What a bacterial acetyltransferase asks of a small helical binder

The target is phosphinothricin acetyltransferase, from bacteria: MSIRPATQDDAAAIAAIYNPYIRDTVITFEYDEVSAAEIAARIAKVQQHFDWLVLEEAGRIVGYAYYGKFRERKAYDGTVETSIYLVGDASGQGRGRRLYAALLEAIKAKGFREVIGCLALPNEASVALHEKMGFAKVGHFPGVGFKFGRFVDVGFWQLSVGNSE
The starting binder is a 78-residue minibinder: SNSEDVSERLKRPEELAAMMREFRENIAELKRSGRVAFYRSQIEKMAAQLQRHAEKFPDDAEVQRVLRQLLADVEAAQ

Folding the sequences together gives this model.
Amino acid sequence: MSIRPATQDDAAAIAAIYNPYIRDTVITFEYDEVSAAEIAARIAKVQQHFDWLVLEEAGRIVGYAYYGKFRERKAYDGTVETSIYLVGDASGQGRGRRLYAALLEAIKAKGFREVIGCLALPNEASVALHEKMGFAKVGHFPGVGFKFGRFVDVGFWQLSVGNSE
Amino acid sequence: SNSEDVSERLKRPEELAAMMREFRENIAELKRSGRVAFYRSQIEKMAAQLQRHAEKFPDDAEVQRVLRQLLADVEAAQ
């Protein structure tokens, strides 16, 4: 088992993890599945200033995580938003915790201060993971998403990693 | 009803009917607020998906009843 930076060659495996979430869940608000070429382009863009990591087990990518700008205005530049996805049935194996811990270390090493997780709700597994990593719920937006014919709540969890003292 | 993906819920006729009933309520809300156009393509895509799954339960009276009501609502929203 290893955690490492993504490469362009990982794009097809990452798309294969992500597309079922697009097709079958509210966990992502994307509507249309993405090609490997689109994922490769996203990896390259993220890696200009941020990190995209993969979790590999026995030569197979079983999860990925990345982060980027929380918002565009420069006053937000010390704050990042994370995304983490695991192959469909990864719960109960500690994969999410290990991958997120590595991502948080990468975020801290780049000097960022605040980390935001944006979760479609309900999502007990993701809420539990974020809270186990030390995030606290800081916001709840009722009905801001629409997917599968229903309005979807979004919650925000926050963790401070940049203690200047 | 929370972390289970939509494809698994669509395989169970009671869940399928519940999803169709919820969708009908949301279409009605969008009609009342004048917001159907914001979501028209997603309404059409979801209606088609629900219809495909409902056709796998042709003998389930509740599924078929709610499907007919949903398709009428979607047509009226166009």
């Amino acid at each position: 088992m290893s955690i490492r930076p993504a490469t362009q060659d990982d794009a097809a495996a990452i798309a294969a993890i992500y597309n079922p979430y697009i097709r079958d869940t509210v966990i992502t608000f994307e509507y249309d599945e993405v090609s490997a070429a689109e994922i490769a382009a996203r990896i390259a863009k993220v890696q200009q200033h941020f990190d995209w990591l993969v979790l590999e087990e026995a030569g197979r990518i079983v999860g990925y995580a990345y982060y980027g700008k929380f918002r565009e205005r420069k006053a937000y530049d010390g704050t990042v938003e994370t995304s983490i996805y695991l192959v469909g049935d990864a719960s109960g194996q500690g994969r999410g915790r290990r991958l997120y811990a590595a991502l948080l270390e990468a975020i801290k090493a780049k000097g960022f201060r605040e980390v935001i997780g944006c979760l479609a709700l309900p999502n007990e597994a993701s809420v539990a993971l974020h809270e186990k990593m030390g995030f606290a719920k800081v916001g709840h937006f009722p009905g801001v998403g629409f997917k599968f014919g229903r309005f979807v709540d979004v919650g925000f969890w926050q963790l401070s990693v940049g203690n200047s003292e | 009803s929370n972390s289970e993906d939509v494809s698994e819920r669509l395989k169970r006729p009671e869940e399928l009917a519940a999803m169709m009933r919820e969708f009908r309520e949301n279409i009605a809300e969008l009609k009342r607020s004048g917001r159907v156009a914001f979501y028209r393509s997603q309404i059409e895509k979801m209606a088609a998906q629900l219809q495909r799954h409902a056709e796998k339960f042709p003998d389930d009276a509740e599924v078929q009843r709610v499907l007919r009501q949903l398709l009428a609502d979607v047509e009226a929203a166009q």
Everything here is computed, not measured: the structures are predicted, and each change in binding is a structure prediction model's scoring of that variant's interface.

What happens when a flexible side chain is swapped for a stiffer one of similar size? The mutation is methionine 19 to leucine, on the binder's second helix, where Met19 has no steady contact with the target. The variant is inferior by the score, so the parent sequence stays as it was. The model gives no reliable placement for Leu19, and the contacts don't explain the loss.

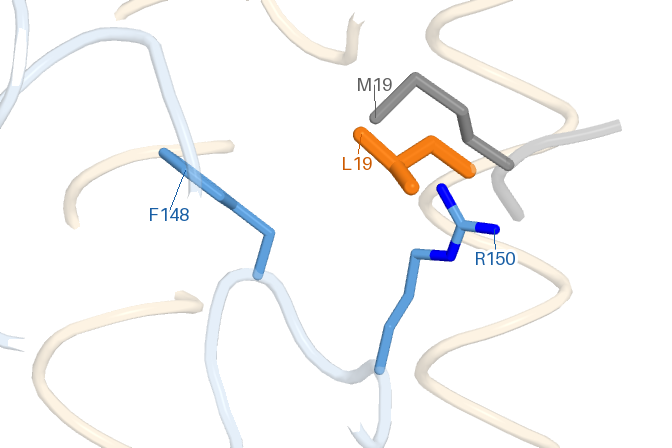
Methionine 19 to leucine, with the old side chain in gray, the new one in orange and the target's Phe148 and Arg150 in blue. Here and below, any dashes link polar atoms that lie close in one sampled model; the text follows the consensus of the predictions, so the two can differ.

Can several contact positions change at once? This variant combines serine 7 to aspartate, asparagine 26 to aspartate, leucine 30 to methionine and lysine 45 to serine. In the parent sequence, Ser7 grazes the target's Asp24, Asn26 hydrogen-bonds through its side chain to the backbone of Gly149 and rests on Phe151, Leu30 covers Phe146 and Phe151, and Lys45 lightly meets Tyr31 and Asp32. Predicted binding is much weaker, and the parent sequence is kept. No new contacts can be read with confidence. Two added acids near target acids, Asp24 and Asp32, would not help, but the four effects can't be separated.

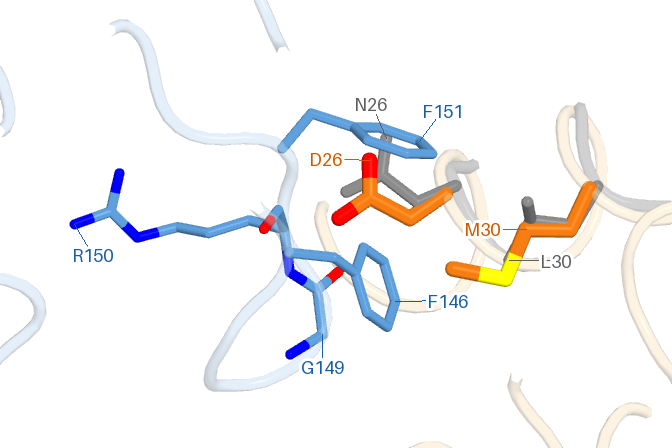
Asparagine 26 to aspartate and leucine 30 to methionine, laid onto the earlier design's pose, near the target's Phe146, Gly149, Arg150 and Phe151.

Would a long, charged side chain work on the third helix, where Ile43 sits against the target's Phe146? The mutation is isoleucine 43 to arginine. It is predicted to destabilize the complex severely, so isoleucine remains. Arg43 has no dependable position in the model; the likely problem is a charge placed where a greasy side chain had met an aromatic ring.

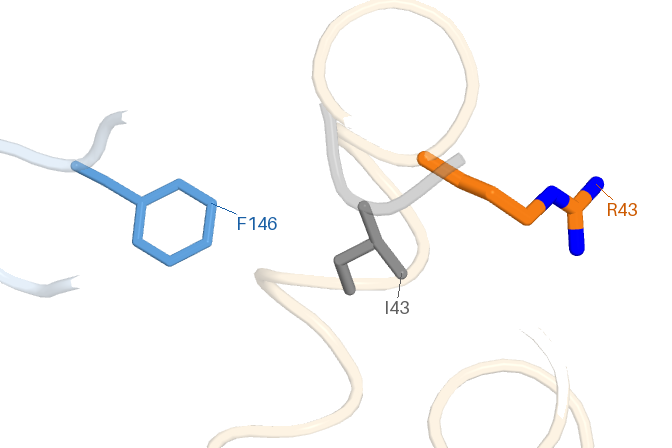
Isoleucine 43 to arginine, beside the target's Phe146.

Val6, on the first helix, touches Asp24 and Phe148 of the target and shares a backbone-to-backbone hydrogen bond with Asp24. Could valine 6 to lysine add an attraction to that acid? The variant is predicted to bind worse, and the parent sequence carries on. The model shows no trustworthy contact for Lys6, so any attraction to Asp24 is unconfirmed. Losing a compact nonpolar side chain beside Phe148 probably costs more.

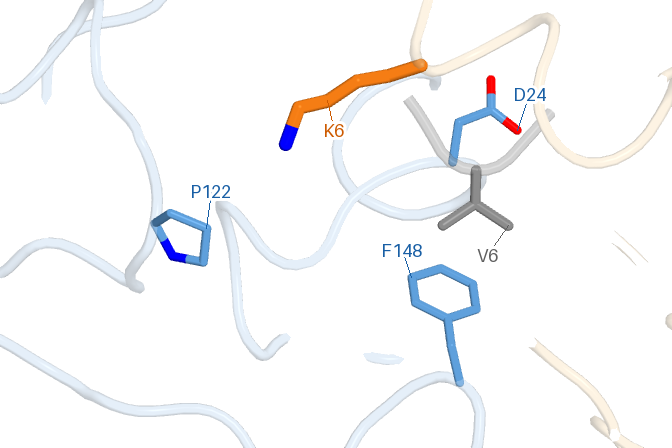
Valine 6 to lysine, laid onto the earlier design's pose, near the target's Asp24, Pro122 and Phe148.

Leu30, on the second helix, lies against two target aromatics, Phe146 and Phe151. How does leucine 30 to lysine fare there, on its own? By the score it is greatly inferior, and leucine stays. Lys30 can't be placed with confidence. A charged group is a poor replacement for a nonpolar one between two phenylalanines, which plausibly accounts for the drop.

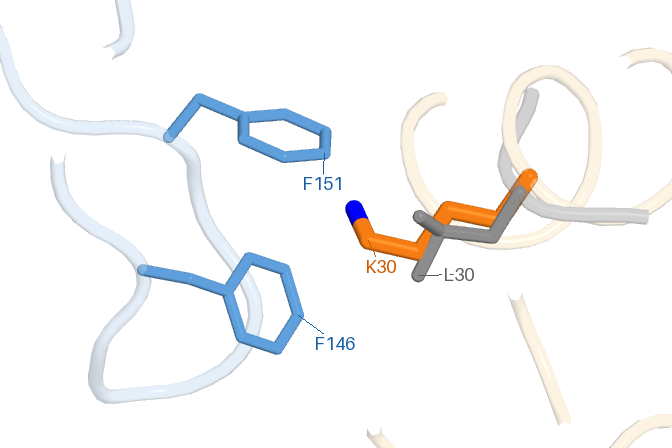
Leucine 30 to lysine, laid onto the earlier design's pose, near the target's Phe146 and Phe151.

If a charge is one option at position 6, is a neutral polar group another? The mutation is valine 6 to asparagine, in the same spot beside Asp24 and Phe148. Predicted binding is weaker again, and valine is retained. No contact of Asn6 is clear. As with lysine, the likely cost is polarity where a nonpolar side chain had met Phe148.

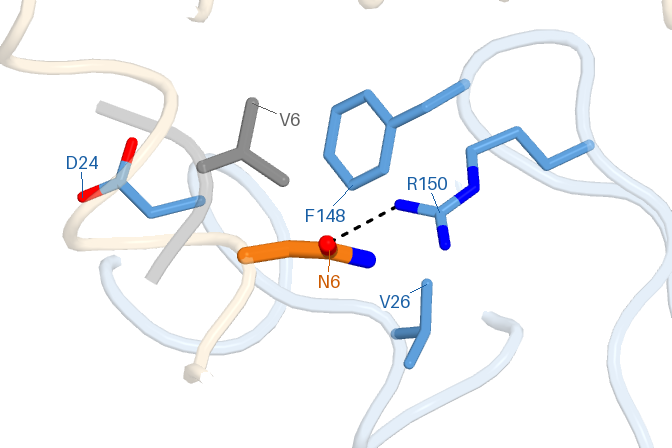
Valine 6 to asparagine, near the target's Asp24, Val26, Phe148 and Arg150.

What about reshaping the middle of the interface in one step? Phenylalanine 23 to lysine, leucine 30 to phenylalanine, glutamine 42 to leucine and lysine 45 to glutamate go in together. Phe23 had rested on Gly149, Leu30 on Phe146 and Phe151, and Gln42 on Tyr31, while Lys45 only grazed Tyr31 and Asp32. The variant is predicted to bind far worse, leaving the parent sequence in place. None of the new side chains has a reliable pose. Glu45 would bring a negative charge near Asp32, a plausible contributor, though no single mutation can be blamed.

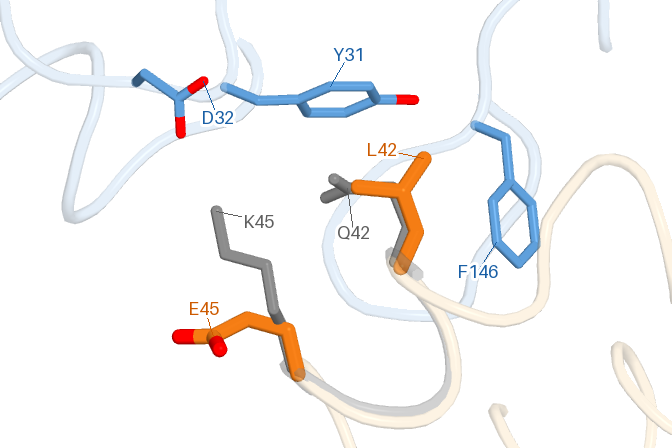
Glutamine 42 to leucine and lysine 45 to glutamate, laid onto the earlier design's pose, near the target's Tyr31, Asp32 and Phe146.

Ser7, on the first helix, only just reaches Asp24. Does serine 7 to arginine make more of that acid? The score hardly moves, and the parent sequence is not replaced. Arg7 does form a salt bridge with Asp24 and lies against it, but it also comes near the target's Arg23. Attraction to one and repulsion from the other may roughly cancel.

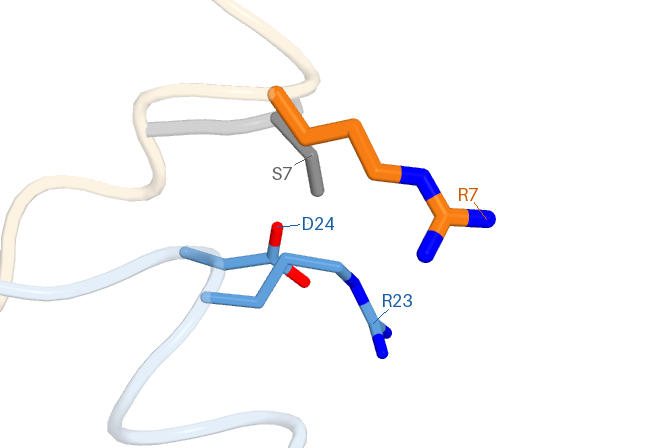
Serine 7 to arginine, near the target's Arg23 and Asp24.

Asp5, in the loop before the first helix, sits close to Asp24, acid beside acid. Does reversing its charge help when other positions change too? The variant carries aspartate 5 to arginine, valine 6 to arginine, phenylalanine 23 to isoleucine and isoleucine 43 to methionine, the last three replacing residues that touch Asp24 and Phe148, Gly149, and Phe146 respectively. It is predicted to destabilize the complex strongly and is set aside. With no confident contacts, the merit of Arg5 stays hidden; the loss of nonpolar Val6 is one likely cost among several.

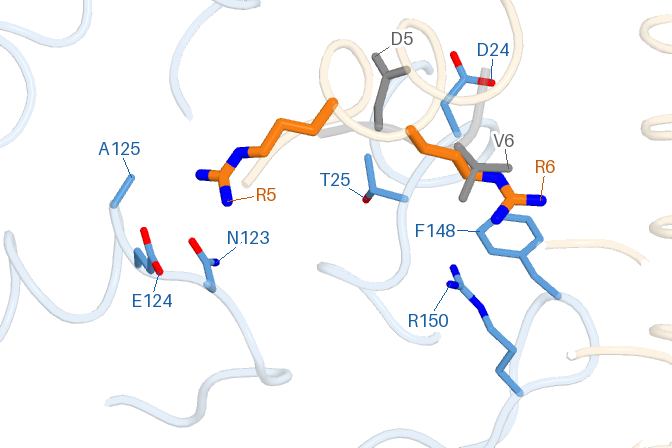
Valine 6 to arginine and aspartate 5 to arginine, near the target's Asp24, Thr25, Asn123, Glu124, Ala125, Phe148 and Arg150.

Met46, on the third helix, lies against the target's Phe148. What if this large nonpolar side chain becomes a small polar one, methionine 46 to serine? Predicted binding is far stronger, and this variant becomes the parent sequence. Ser46 still touches Phe148, and its side chain hydrogen-bonds to the backbone of Phe148 and Gly149. The binder also shifts: Leu10 now meets Asp24 and Phe148, Lys45 rests on Tyr31, Asp5 moves away from Asp24, and Val6 gives up its backbone bond. A small polar group probably suits this exposed backbone, though the shift may contribute too.

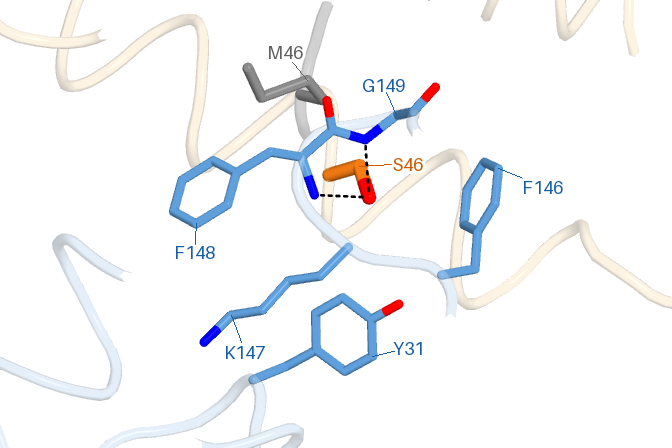
Methionine 46 to serine, near the target's Tyr31, Phe146, Lys147, Phe148 and Gly149.

Does threonine, which keeps serine's hydroxyl and adds a methyl, do as well at position 46? It is tried with asparagine 2 to aspartate, phenylalanine 23 to lysine and glutamine 42 to tyrosine. In the new parent sequence Asn2 has no steady contact, Phe23 lies on Phe146 and Gly149, Gln42 touches Tyr31 and Phe146, and Ser46 holds its backbone hydrogen bonds. The variant is inferior by a wide margin, so Ser46 and its neighbors stay. No new contacts are dependable. Lysine in place of an aromatic at 23 is a likely cost, but threonine's own effect remains unknown.

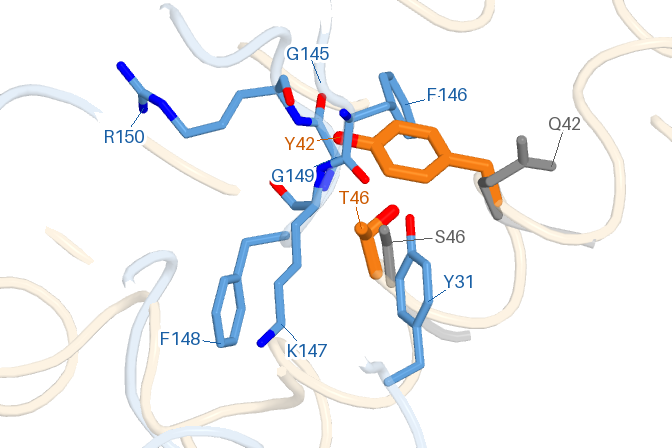
Serine 46 to threonine and glutamine 42 to tyrosine, laid onto the earlier design's pose, near the target's Tyr31, Gly145, Phe146, Lys147, Phe148, Gly149 and Arg150.

Is any nonpolar side chain enough at position 23? Phenylalanine 23 to leucine tests it alone, against Phe146 and Gly149. The variant is predicted to bind much worse, and phenylalanine is kept. Yet Leu23 touches the same two residues, and Met19 even gains contact with Phe148. The contact list therefore doesn't explain the loss; the smaller size and missing aromatic ring may.

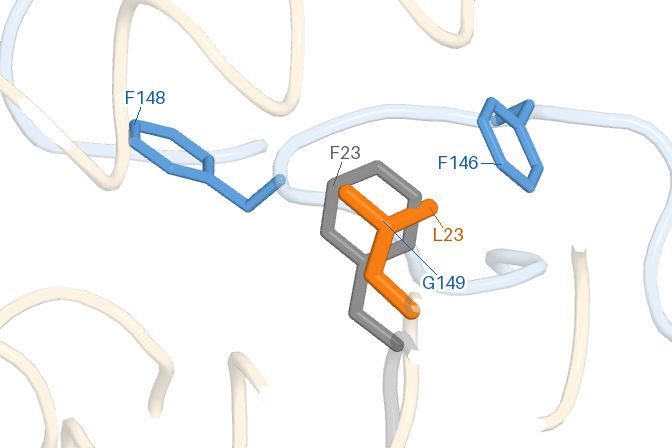
Phenylalanine 23 to leucine, near the target's Phe146, Phe148 and Gly149.

Gln49, on the third helix, rests on Phe148 and hydrogen-bonds through its side chain to the backbone of Ile22. Will glutamine 49 to glutamate, nearly the same shape but charged, serve as well? It is predicted to destabilize the complex, and glutamine stays. Glu49 still touches Phe148 but no longer makes the hydrogen bond, which is the probable reason.

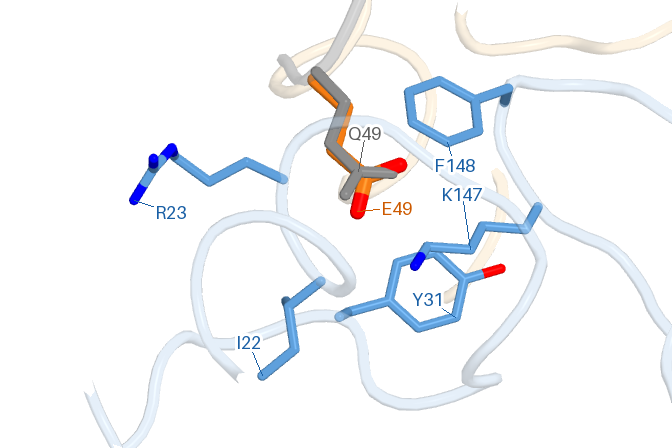
Glutamine 49 to glutamate, near the target's Ile22, Arg23, Tyr31, Lys147 and Phe148.

Arg9, on the first helix, sits near the target's Arg150, two positive charges together. What follows from arginine 9 to leucine, made along with methionine 19 to leucine, glutamate 15 to glycine and glutamate 25 to arginine? Met19 only skims Phe148 and Arg150, and residues 15 and 25 touch nothing steadily. The variant is superior by the score and becomes the parent sequence. Leu9 lightly meets Arg150, Leu19 rests on it, and Glu4 gains a hydrogen bond from its backbone to Arg150. Relieving the repulsion at position 9 may help, but the gain belongs to the set.

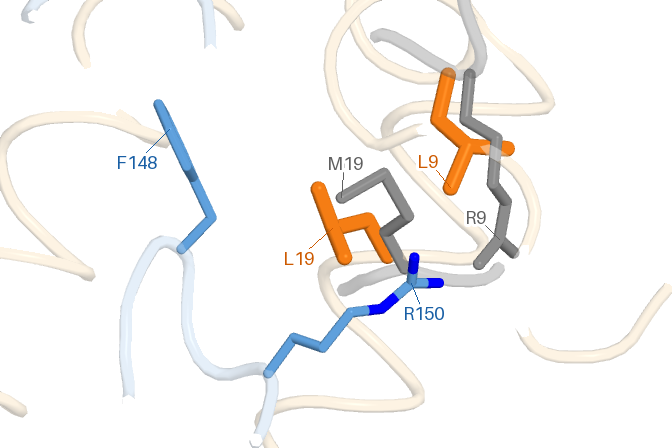
Methionine 19 to leucine and arginine 9 to leucine, near the target's Phe148 and Arg150.

How much does the charge on Glu22 matter? On the second helix, it lies against Arg150 and forms a salt bridge with it. The mutation is glutamate 22 to asparagine. Predicted binding is weaker, and glutamate remains. Asn22 makes only slight contact with Gly149 and Arg150, and the salt bridge is gone, a likely cause of the loss.

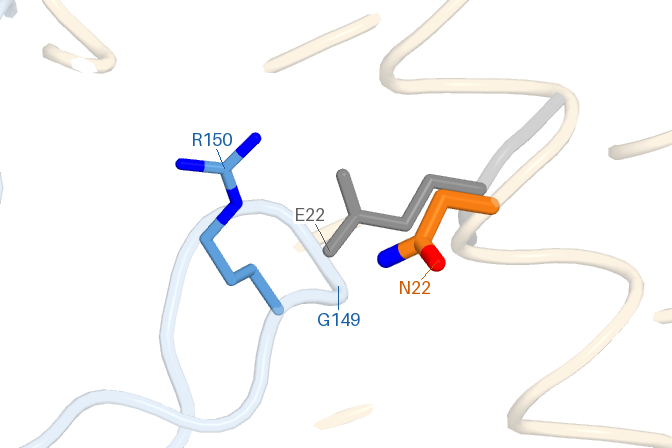
Glutamate 22 to asparagine, near the target's Gly149 and Arg150.

Can the charge at 22 sit on a shorter side chain? Glutamate 22 to aspartate comes with asparagine 2 to phenylalanine, glutamate 4 to isoleucine and arginine 52 to asparagine. Asn2 grazes Arg150, Glu4 bonds to it through its backbone, and Arg52 rests on Arg23 despite their like charges. The variant is predicted to bind worse, and the parent sequence holds. Asp22 keeps the salt bridge but not the wider contact, Ile4 keeps the backbone bond, and Phe2 and Asn52 have no steady contact. Lost contact area may explain the result, without singling out one mutation.

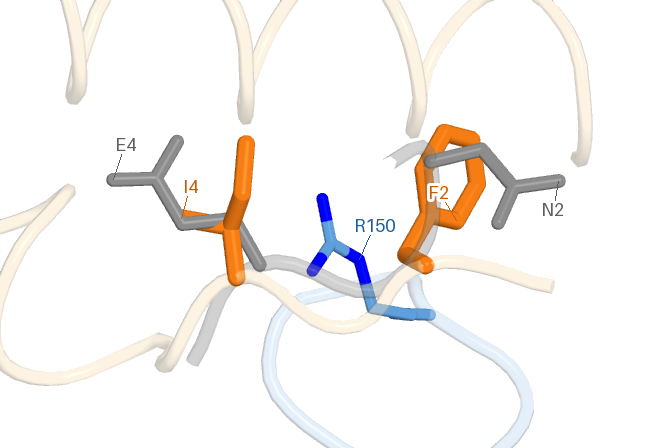
Glutamate 4 to isoleucine and asparagine 2 to phenylalanine, near the target's Arg150.

The best design overall is thus the starting binder with serine 46, leucine 9, glycine 15, leucine 19 and arginine 25, and its predicted binding is far stronger than the start's: SNSEDVSELLKRPEGLAALMREFRRNIAELKRSGRVAFYRSQIEKSAAQLQRHAEKFPDDAEVQRVLRQLLADVEAAQ

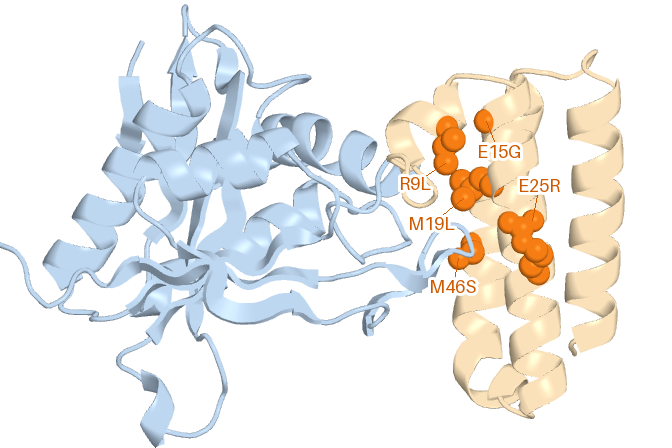
The whole final complex, with the target in pale blue, the binder in pale orange and the side chains that differ from the start as orange spheres.

What the predictions favor is a nonpolar core with polar groups at chosen points around it. Phe146, Phe148 and Phe151 of the target are met by the binder's Val6, Phe23, Leu30 and Ile43. Lysine or asparagine at 6, lysine at 30 and arginine at 43 each lose when tried alone, so charge and polarity are best avoided there. Position 23 favors phenylalanine in particular, since even leucine loses. Methionine at 30 or 43 and phenylalanine at 30 appear only in losing groups, so their own effects are open.

Around that core, the exposed backbone favors matched polar side chains: serine at 46, much preferred to methionine, and glutamine at 49, preferred to glutamate. Asn26 bonds to the backbone of Gly149, though its replacement was never tested alone. Arg150 favors an acid long enough to lie against it, as Glu22 does; asparagine loses, and aspartate's own effect is unsettled. Near Asp24 and Asp32, added acids look unwise, and Lys45 forms a salt bridge with Asp32 in the final design, but a new salt bridge is no guarantee, as arginine 7 shows. Leucine at 9 and 19 belongs to a winning set, yet leucine 19 alone lost in the starting design, so its value may depend on its surroundings.